# Nanobody substitutions against the microcompartment protein CcmK/EutM

Our target is the microcompartment protein CcmK/EutM from Pseudomonadota.

Target sequence: MEKDLARHVIRVAFRNAAELQGLLVLLKEHCSAEEYKVYAAGIASAIDGIGAGLTNKVLSSHPDLAEEIEASLAKYDRLI

Starting nanobody, numbered sequentially along the chain: QVQLVESGGGLVQTGGSLRLSCAASGRTDSIFAMGWFRQAPGKEREFVSSILWNSGRTFYANSVKGRFTISRDNAKNTVYLQMNSLKAEDTAVYYCAAATGFPTKLYREELYFYWGQGTQVTVSS

Co-folded model of the target and the binder:
Amino acid sequence: MEKDLARHVIRVAFRNAAELQGLLVLLKEHCSAEEYKVYAAGIASAIDGIGAGLTNKVLSSHPDLAEEIEASLAKYDRLI
Amino acid sequence: QVQLVESGGGLVQTGGSLRLSCAASGRTDSIFAMGWFRQAPGKEREFVSSILWNSGRTFYANSVKGRFTISRDNAKNTVYLQMNSLKAEDTAVYYCAAATGFPTKLYREELYFYWGQGTQVTVSS
Repeated sequence: MEKDLARHVIRVAFRNAAELQGLLVLLKEHCSAEEYKVYAAGIASAIDGIGAGLTNKVLSSHPDLAEEIEASLAKYDRLI
Repeated sequence: QVQLVESGGGLVQTGGSLRLSCAASGRTDSIFAMGWFRQAPGKEREFVSSILWNSGRTFYANSVKGRFTISRDNAKNTVYLQMNSLKAEDTAVYYCAAATGFPTKLYREELYFYWGQGTQVTVSS
């Protein structure tokens, strides 16, 4: 895929993983420890799937994009 | 899911050195970063170091810069923490941690979904 599409795929993947992780905060505050544990495992599996199926797969075929993203993390402590 | 197993902890005198290892298994193709945290008795767990999986770029807490080195063996899915010039304040349980799929502030433990069991490091004077 072209680099500009690959960059978009990565931004979508990161946005969705971040939103799922934010859901963990809410669930931890409002669920029992037992119920939270069940949903946290499911959410972690979903985020793992985004990482393996989209993020790392795209970055493996676009090493120049991987460098760009990792430099952004080093400089700004986030993707810009 | 990802499983993490630490090894290499122990007792060492001040000024000494120790090397910790953490082997990752399971769905390791989902890993974005790995790191080390530590918890001393009666204190909160604190960031020590992290390494990005793809580039090997490293990050360190100010308290360990110049003394500790994080490294990675891609073929073994293993990260190492080389600890030199050890001080009494380095005494803690050291935890290996893995972050998947979401790049943000690597010093925050909320990023890391997977944790090892911890390994004790004791620095005696």

Every complex here is a computer model, and every binding outcome is a prediction rather than a measurement.

Round 1. As a result of valine in place of the binder's Ser30 and leucine in place of Glu110, predicted affinity falls. In the parent sequence, Ser30 in CDR1 rests against the target's Asp48, and Glu110 in CDR3 makes a backbone hydrogen bond with the target's Gln21. Both replacements are hydrophobic, but the variant cannot be placed reliably, so we cannot say which is responsible. We keep the starting sequence.

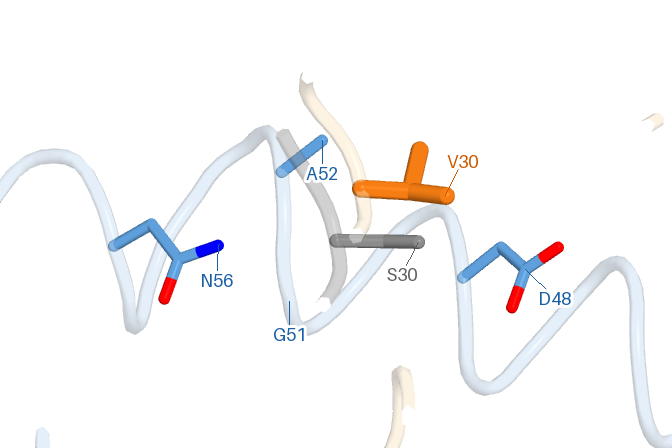
Valine in place of Ser30, with the old side chain gray, the new one orange, and target residues Asp48, Gly51, Ala52 and Asn56 blue. Each close-up shows one of several predicted models, with close polar atoms joined by dashes; the discussion ignores those that don't recur across predictions.

Round 2. With isoleucine in place of Phe32 and arginine in place of Ser55, predicted binding goes up sharply. Phe32 in CDR1 has no stable contact, and isoleucine only grazes the target's Thr55 and Asn56. In CDR2, Ser55 hydrogen-bonds to the target's Glu70, while arginine lies along Ala66, Glu67 and Glu70 and forms a salt bridge with Glu67. Binder residues 54 through 57 also gain backbone hydrogen bonds with Glu70. A long, positive side chain plausibly suits this acidic helix, though this round cannot separate the substitutions. Both enter the parent sequence.

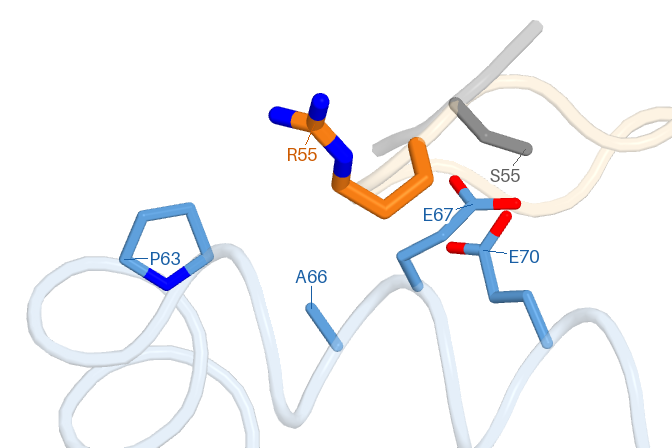
Arginine in place of Ser55, with target residues Pro63, Ala66, Glu67 and Glu70.

Round 3. When introduced into this binder, asparagine in place of Leu52 is predicted to impair binding severely. This CDR2 leucine lies against the target's Glu70 and Leu73. Asparagine hydrogen-bonds to Glu70 but gives up Leu73, and the binder's Asn54 and Arg55 lose their backbone bonds with Glu70. Hydrophobic bulk seems worth more here than a polar bond, and Leu52 stays.

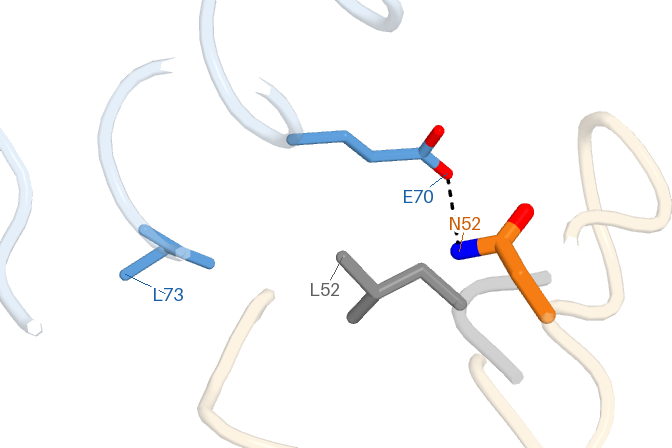
Asparagine in place of Leu52, with target residues Glu70 and Leu73.

Round 4. If we put phenylalanine in place of Gly101 and glycine in place of Lys105, both in CDR3, the binder is expected to bind worse. Gly101 only brushes the target's Ala17 and Ile47, whereas the ring presses against both, plus Ala18 and Gln21. Position 105 keeps a backbone bond with the target's Asp77. However, the binder's Phe102 takes on new partners and Arg55 loses its salt bridge, so the added packing may come at the cost of fit elsewhere. We adopt neither substitution.

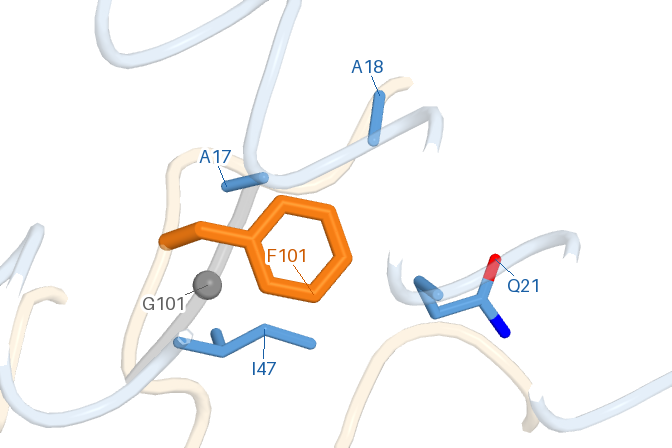
Phenylalanine in place of Gly101, with target residues Ala17, Ala18, Gln21 and Ile47.

Round 5. As a result of isoleucine in place of Arg55, much of the predicted affinity is lost. Isoleucine finds the target's Leu59 and Ile69 and still touches Glu70, but it cannot form the salt bridge with Glu67. The backbone bonds from binder positions 54 through 56 to Glu70 also disappear. Hydrophobic contact apparently cannot replace that polar network, so we keep arginine.

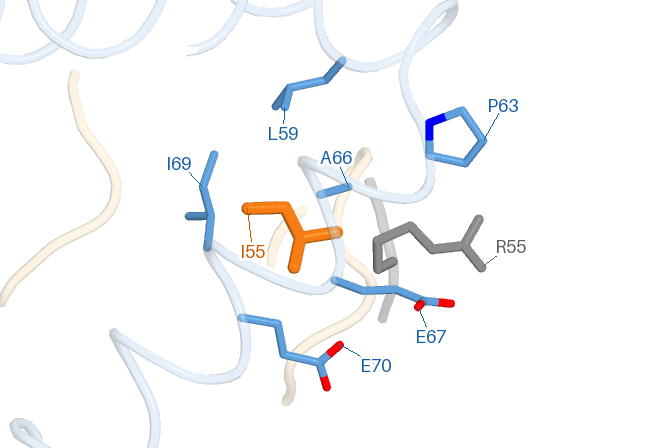
Isoleucine in place of Arg55, with target residues Leu59, Pro63, Ala66, Glu67, Ile69 and Glu70.

Round 6. With phenylalanine in place of Asp29 and tyrosine in place of Asn54, predicted binding goes down steeply. Asp29 in CDR1 sits against the target's Ala52, with a backbone bond to Asn56. Asn54 in CDR2 hydrogen-bonds to the target's Asn56 and Glu70 and touches Leu59. The rings may crowd these sites, but the variant has no dependable model to tell us. The parent sequence stands.

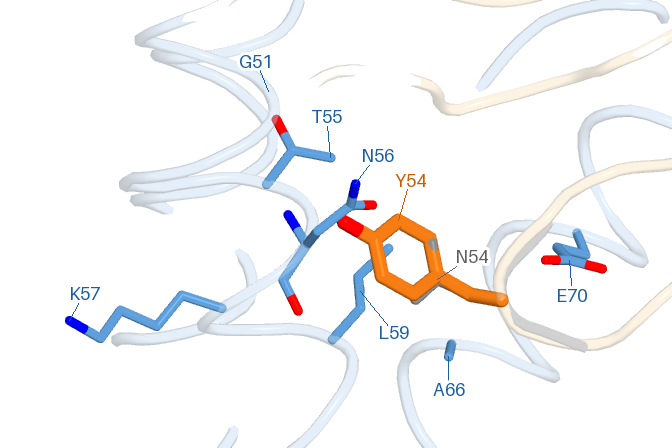
Tyrosine in place of Asn54, with the variant laid onto the earlier design's pose beside target residues Gly51, Thr55, Asn56, Lys57, Leu59, Ala66 and Glu70.

Round 7. When introduced into CDR3, arginine in place of Phe102 impairs predicted binding. The ring covers the target's Phe14, Ala17, Ala18 and Gln21, and arginine retains only Phe14 and Ala18. In CDR2, Arg55 gains a salt bridge with the target's Glu70, but Asn54 and Gly56 lose hydrogen bonds. This largely nonpolar patch probably prefers a ring to a charge, and Phe102 remains.

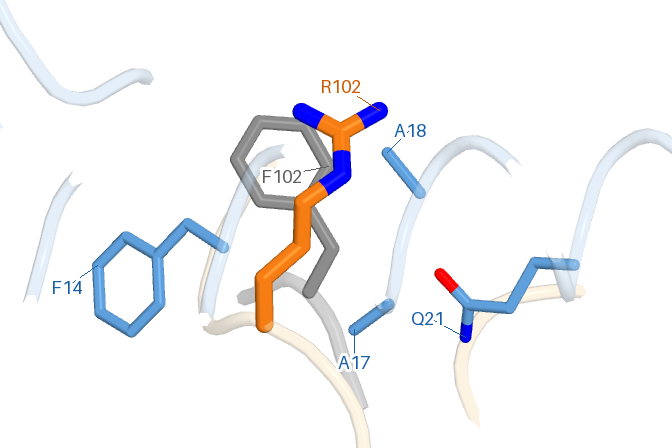
Arginine in place of Phe102, with target residues Phe14, Ala17, Ala18 and Gln21.

Round 8. If we put threonine in place of Tyr114, the binder is expected to bind far worse. This CDR3 tyrosine both leans on the target's Asp48 and hydrogen-bonds to it. Threonine also has a hydroxyl but may be too short to do the same, although its complex is too uncertain to confirm that. We retain tyrosine.

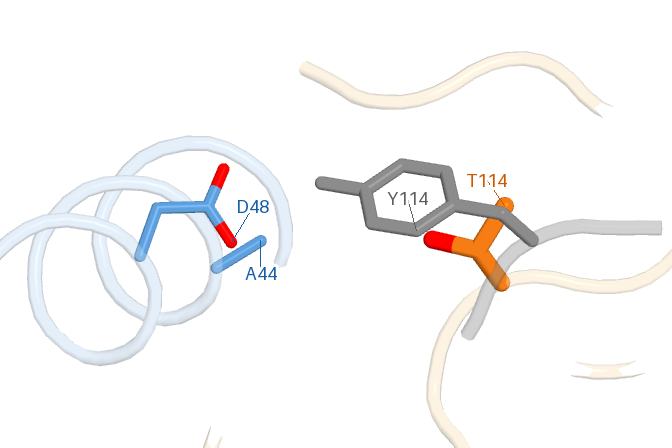
Threonine in place of Tyr114, with target residues Ala44 and Asp48.

Round 9. As a result of tyrosine in place of Phe113, predicted affinity is gained. This CDR3 phenylalanine contacts the target's Gln21, Leu24, Ala44 and Ile47, while tyrosine settles against Ala40 and Ala44. The binder's Ser30 also picks up the target's Ala52. That may reflect better seating, but the hydroxyl shows no new hydrogen bond, and the contacts do not clearly explain the gain. Tyr113 joins the parent sequence.

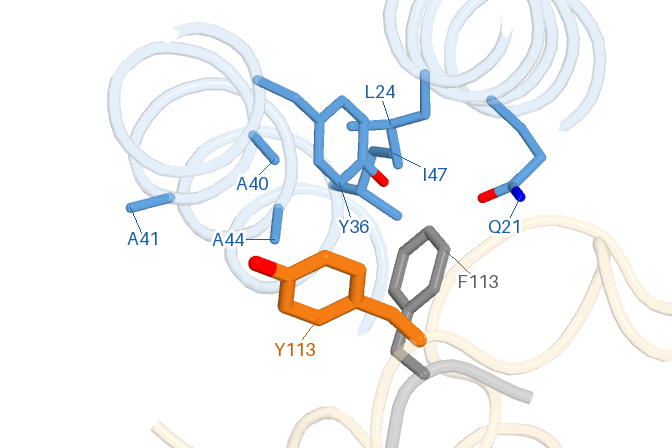
Tyrosine in place of Phe113, with target residues Gln21, Leu24, Tyr36, Ala40, Ala41, Ala44 and Ile47.

Round 10. With arginine in place of Tyr114, predicted binding goes down a long way. Arginine forms a salt bridge with the target's Asp48 and touches Ala44. Yet the ring's packing against Asp48 is gone, as is that of the binder's Thr100. Taken with the threonine result, this suggests that the site values tyrosine's shape and reach above a complementary charge. Tyr114 stays.

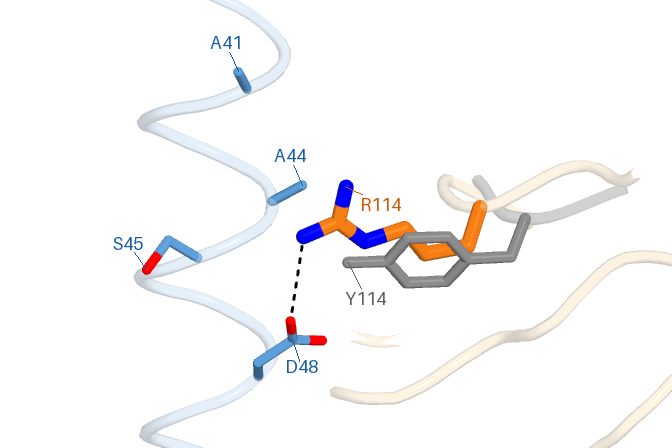
Arginine in place of Tyr114, with target residues Ala41, Ala44, Ser45 and Asp48.

Round 11. When introduced into CDR2, tyrosine in place of Phe59 is predicted to impair binding. Phenylalanine rests on the target's Leu73 and Ala74, whereas tyrosine only skims Glu70 and Ala74. The binder's Leu52 loses Leu73 as well. The hydroxyl seems to disturb a hydrophobic cluster here, so we keep Phe59.

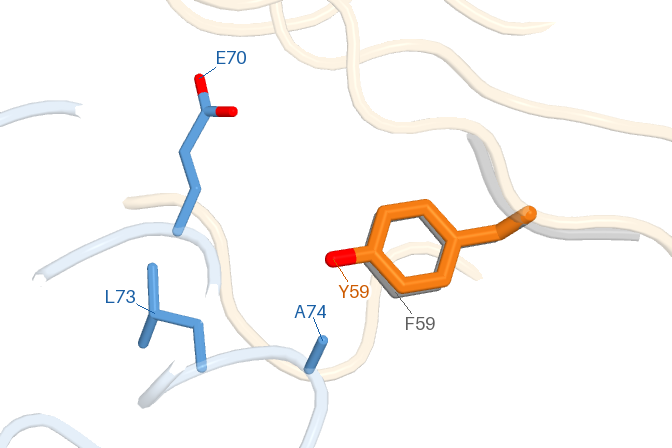
Tyrosine in place of Phe59, with target residues Glu70, Leu73 and Ala74.

Round 12. If we put lysine in place of Gly101, the binder should bind much worse, by prediction. Lysine turns glycine's glancing contact into packing against the target's Ala17 and Gln21. Meanwhile, the binder's Phe102 leaves Ala18 for Ile69 and Leu73, and its Leu52 and Phe59 both lose the target's Leu73. As in round 4, a side chain here appears to displace the neighboring ring. Glycine remains.

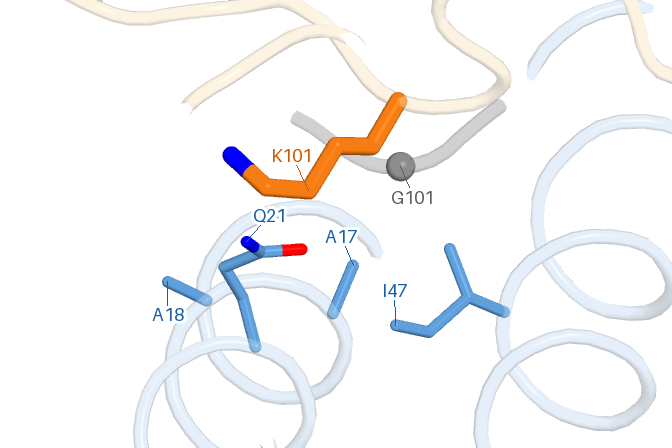
Lysine in place of Gly101, with target residues Ala17, Ala18, Gln21 and Ile47.

Round 13. As a result of threonine in place of Gly56, predicted affinity drops. This CDR2 glycine makes a backbone hydrogen bond with the target's Glu70, while threonine has no lasting contact. The binder's Arg55 trades its own backbone bond with Glu70 for a salt bridge. The loop may need a conformation that glycine adopts easily and a branched residue resists, and we keep Gly56.

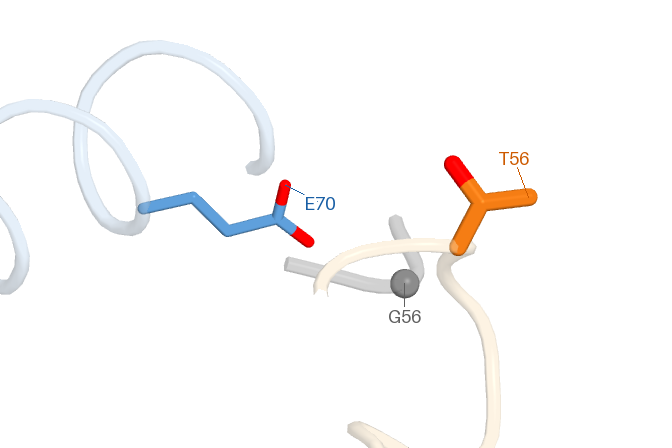
Threonine in place of Gly56, with target residue Glu70.

Round 14. With asparagine in place of Pro103, predicted binding goes down markedly. This CDR3 proline nestles against the target's Phe14 and Leu73, but asparagine meets only Ala18. The binder's Phe102 shifts from Ala18 to Leu73, which its Leu52 and Phe59 no longer reach. Proline probably supplies both a nonpolar surface and a stiff loop, and it stays.

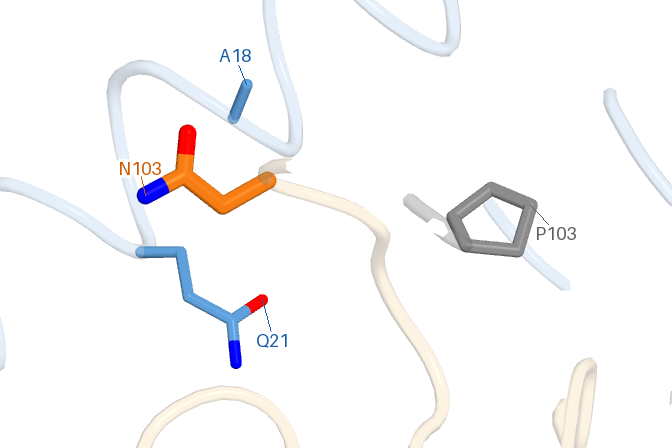
Asparagine in place of Pro103, with the old binder laid onto the new pose beside target residues Ala18 and Gln21.

Round 15. When introduced into CDR3, glutamine in place of Thr100 and glycine in place of Lys105 greatly impair predicted binding. Glutamine touches the target's Ile47 and Asp48 but lacks threonine's hydrogen bond to Asp48. Glycine keeps a backbone bond with the target's Asp77 and removes a positive charge near Arg78. The lost hydrogen bond is a plausible cause, but neither substitution is tested alone. We carry neither forward.

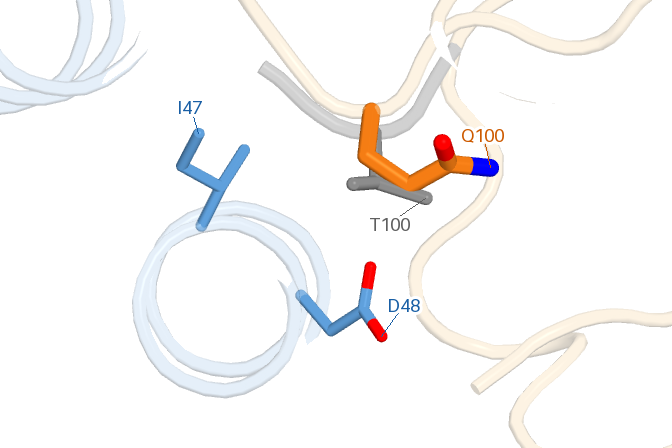
Glutamine in place of Thr100, with target residues Ile47 and Asp48.

Round 16. If we put glutamine in place of Arg55, the binder is expected to bind far worse. Glutamine still lies against the target's Ala66 and Glu70, but the salt bridge with Glu67 and the backbone bond with Glu70 are gone. Since isoleucine fares similarly, this position seems to need arginine's charge and reach together. Arg55 remains.

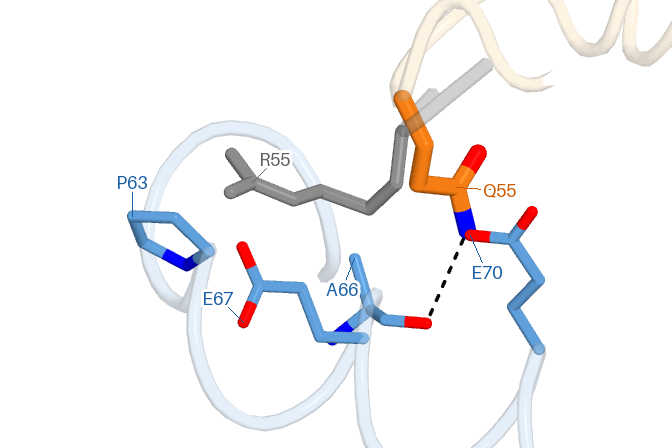
Glutamine in place of Arg55, with target residues Pro63, Ala66, Glu67 and Glu70.

Round 17. As a result of phenylalanine in place of Leu52, predicted affinity rises. The ring meets the same target residues as leucine, Glu70 and Leu73. The binder's Phe102 now reaches Leu73 too, while its Phe59 lets go. A broader nonpolar face may fill this space better, which fits the loss with small, polar asparagine. Phe52 enters the parent sequence.

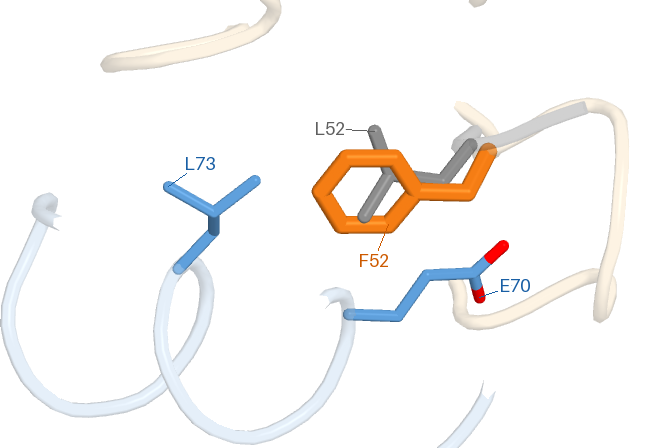
Phenylalanine in place of Leu52, with target residues Glu70 and Leu73.

That gives us the best design overall, carrying Ile32, Phe52, Arg55 and Tyr113. Its interface is modeled with confidence, and it is predicted to bind far better than the starting nanobody.

Final sequence: QVQLVESGGGLVQTGGSLRLSCAASGRTDSIIAMGWFRQAPGKEREFVSSIFWNRGRTFYANSVKGRFTISRDNAKNTVYLQMNSLKAEDTAVYYCAAATGFPTKLYREELYYYWGQGTQVTVSS

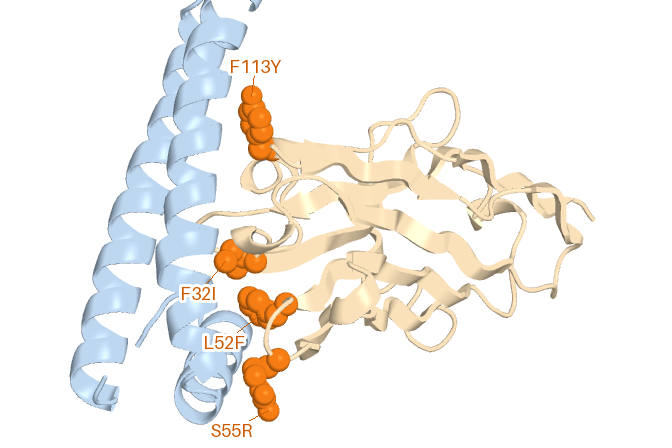
The whole final complex, with the target pale blue, the binder pale orange, and the side chains that differ from the start as orange spheres.

So what does this target want? At its acidic Glu67 and Glu70, the predictions favor arginine at binder position 55, with glycine at 56 and the untested Arg57 alongside. Across its Phe14, Ala18, Leu73 and Ala74, they favor nonpolar rings on the binder: Phe52, Phe59, Phe102 and Pro103. At its Asp48, they favor the binder's Tyr114 and, less certainly, Thr100, each combining packing with a hydrogen bond. Beside its Ala40 and Ala44, they prefer tyrosine to phenylalanine at binder position 113. CDR1 contributes contacts around the target's Ala52 and Asn56, though no substitution there is tested alone.

The predictions argue against bulky side chains at the binder's Gly101 and Gly56, polar or charged groups in its hydrophobic cluster, and neutral replacements for Arg55. They also caution against trusting a new hydrogen bond or salt bridge when it costs packing that is already in place.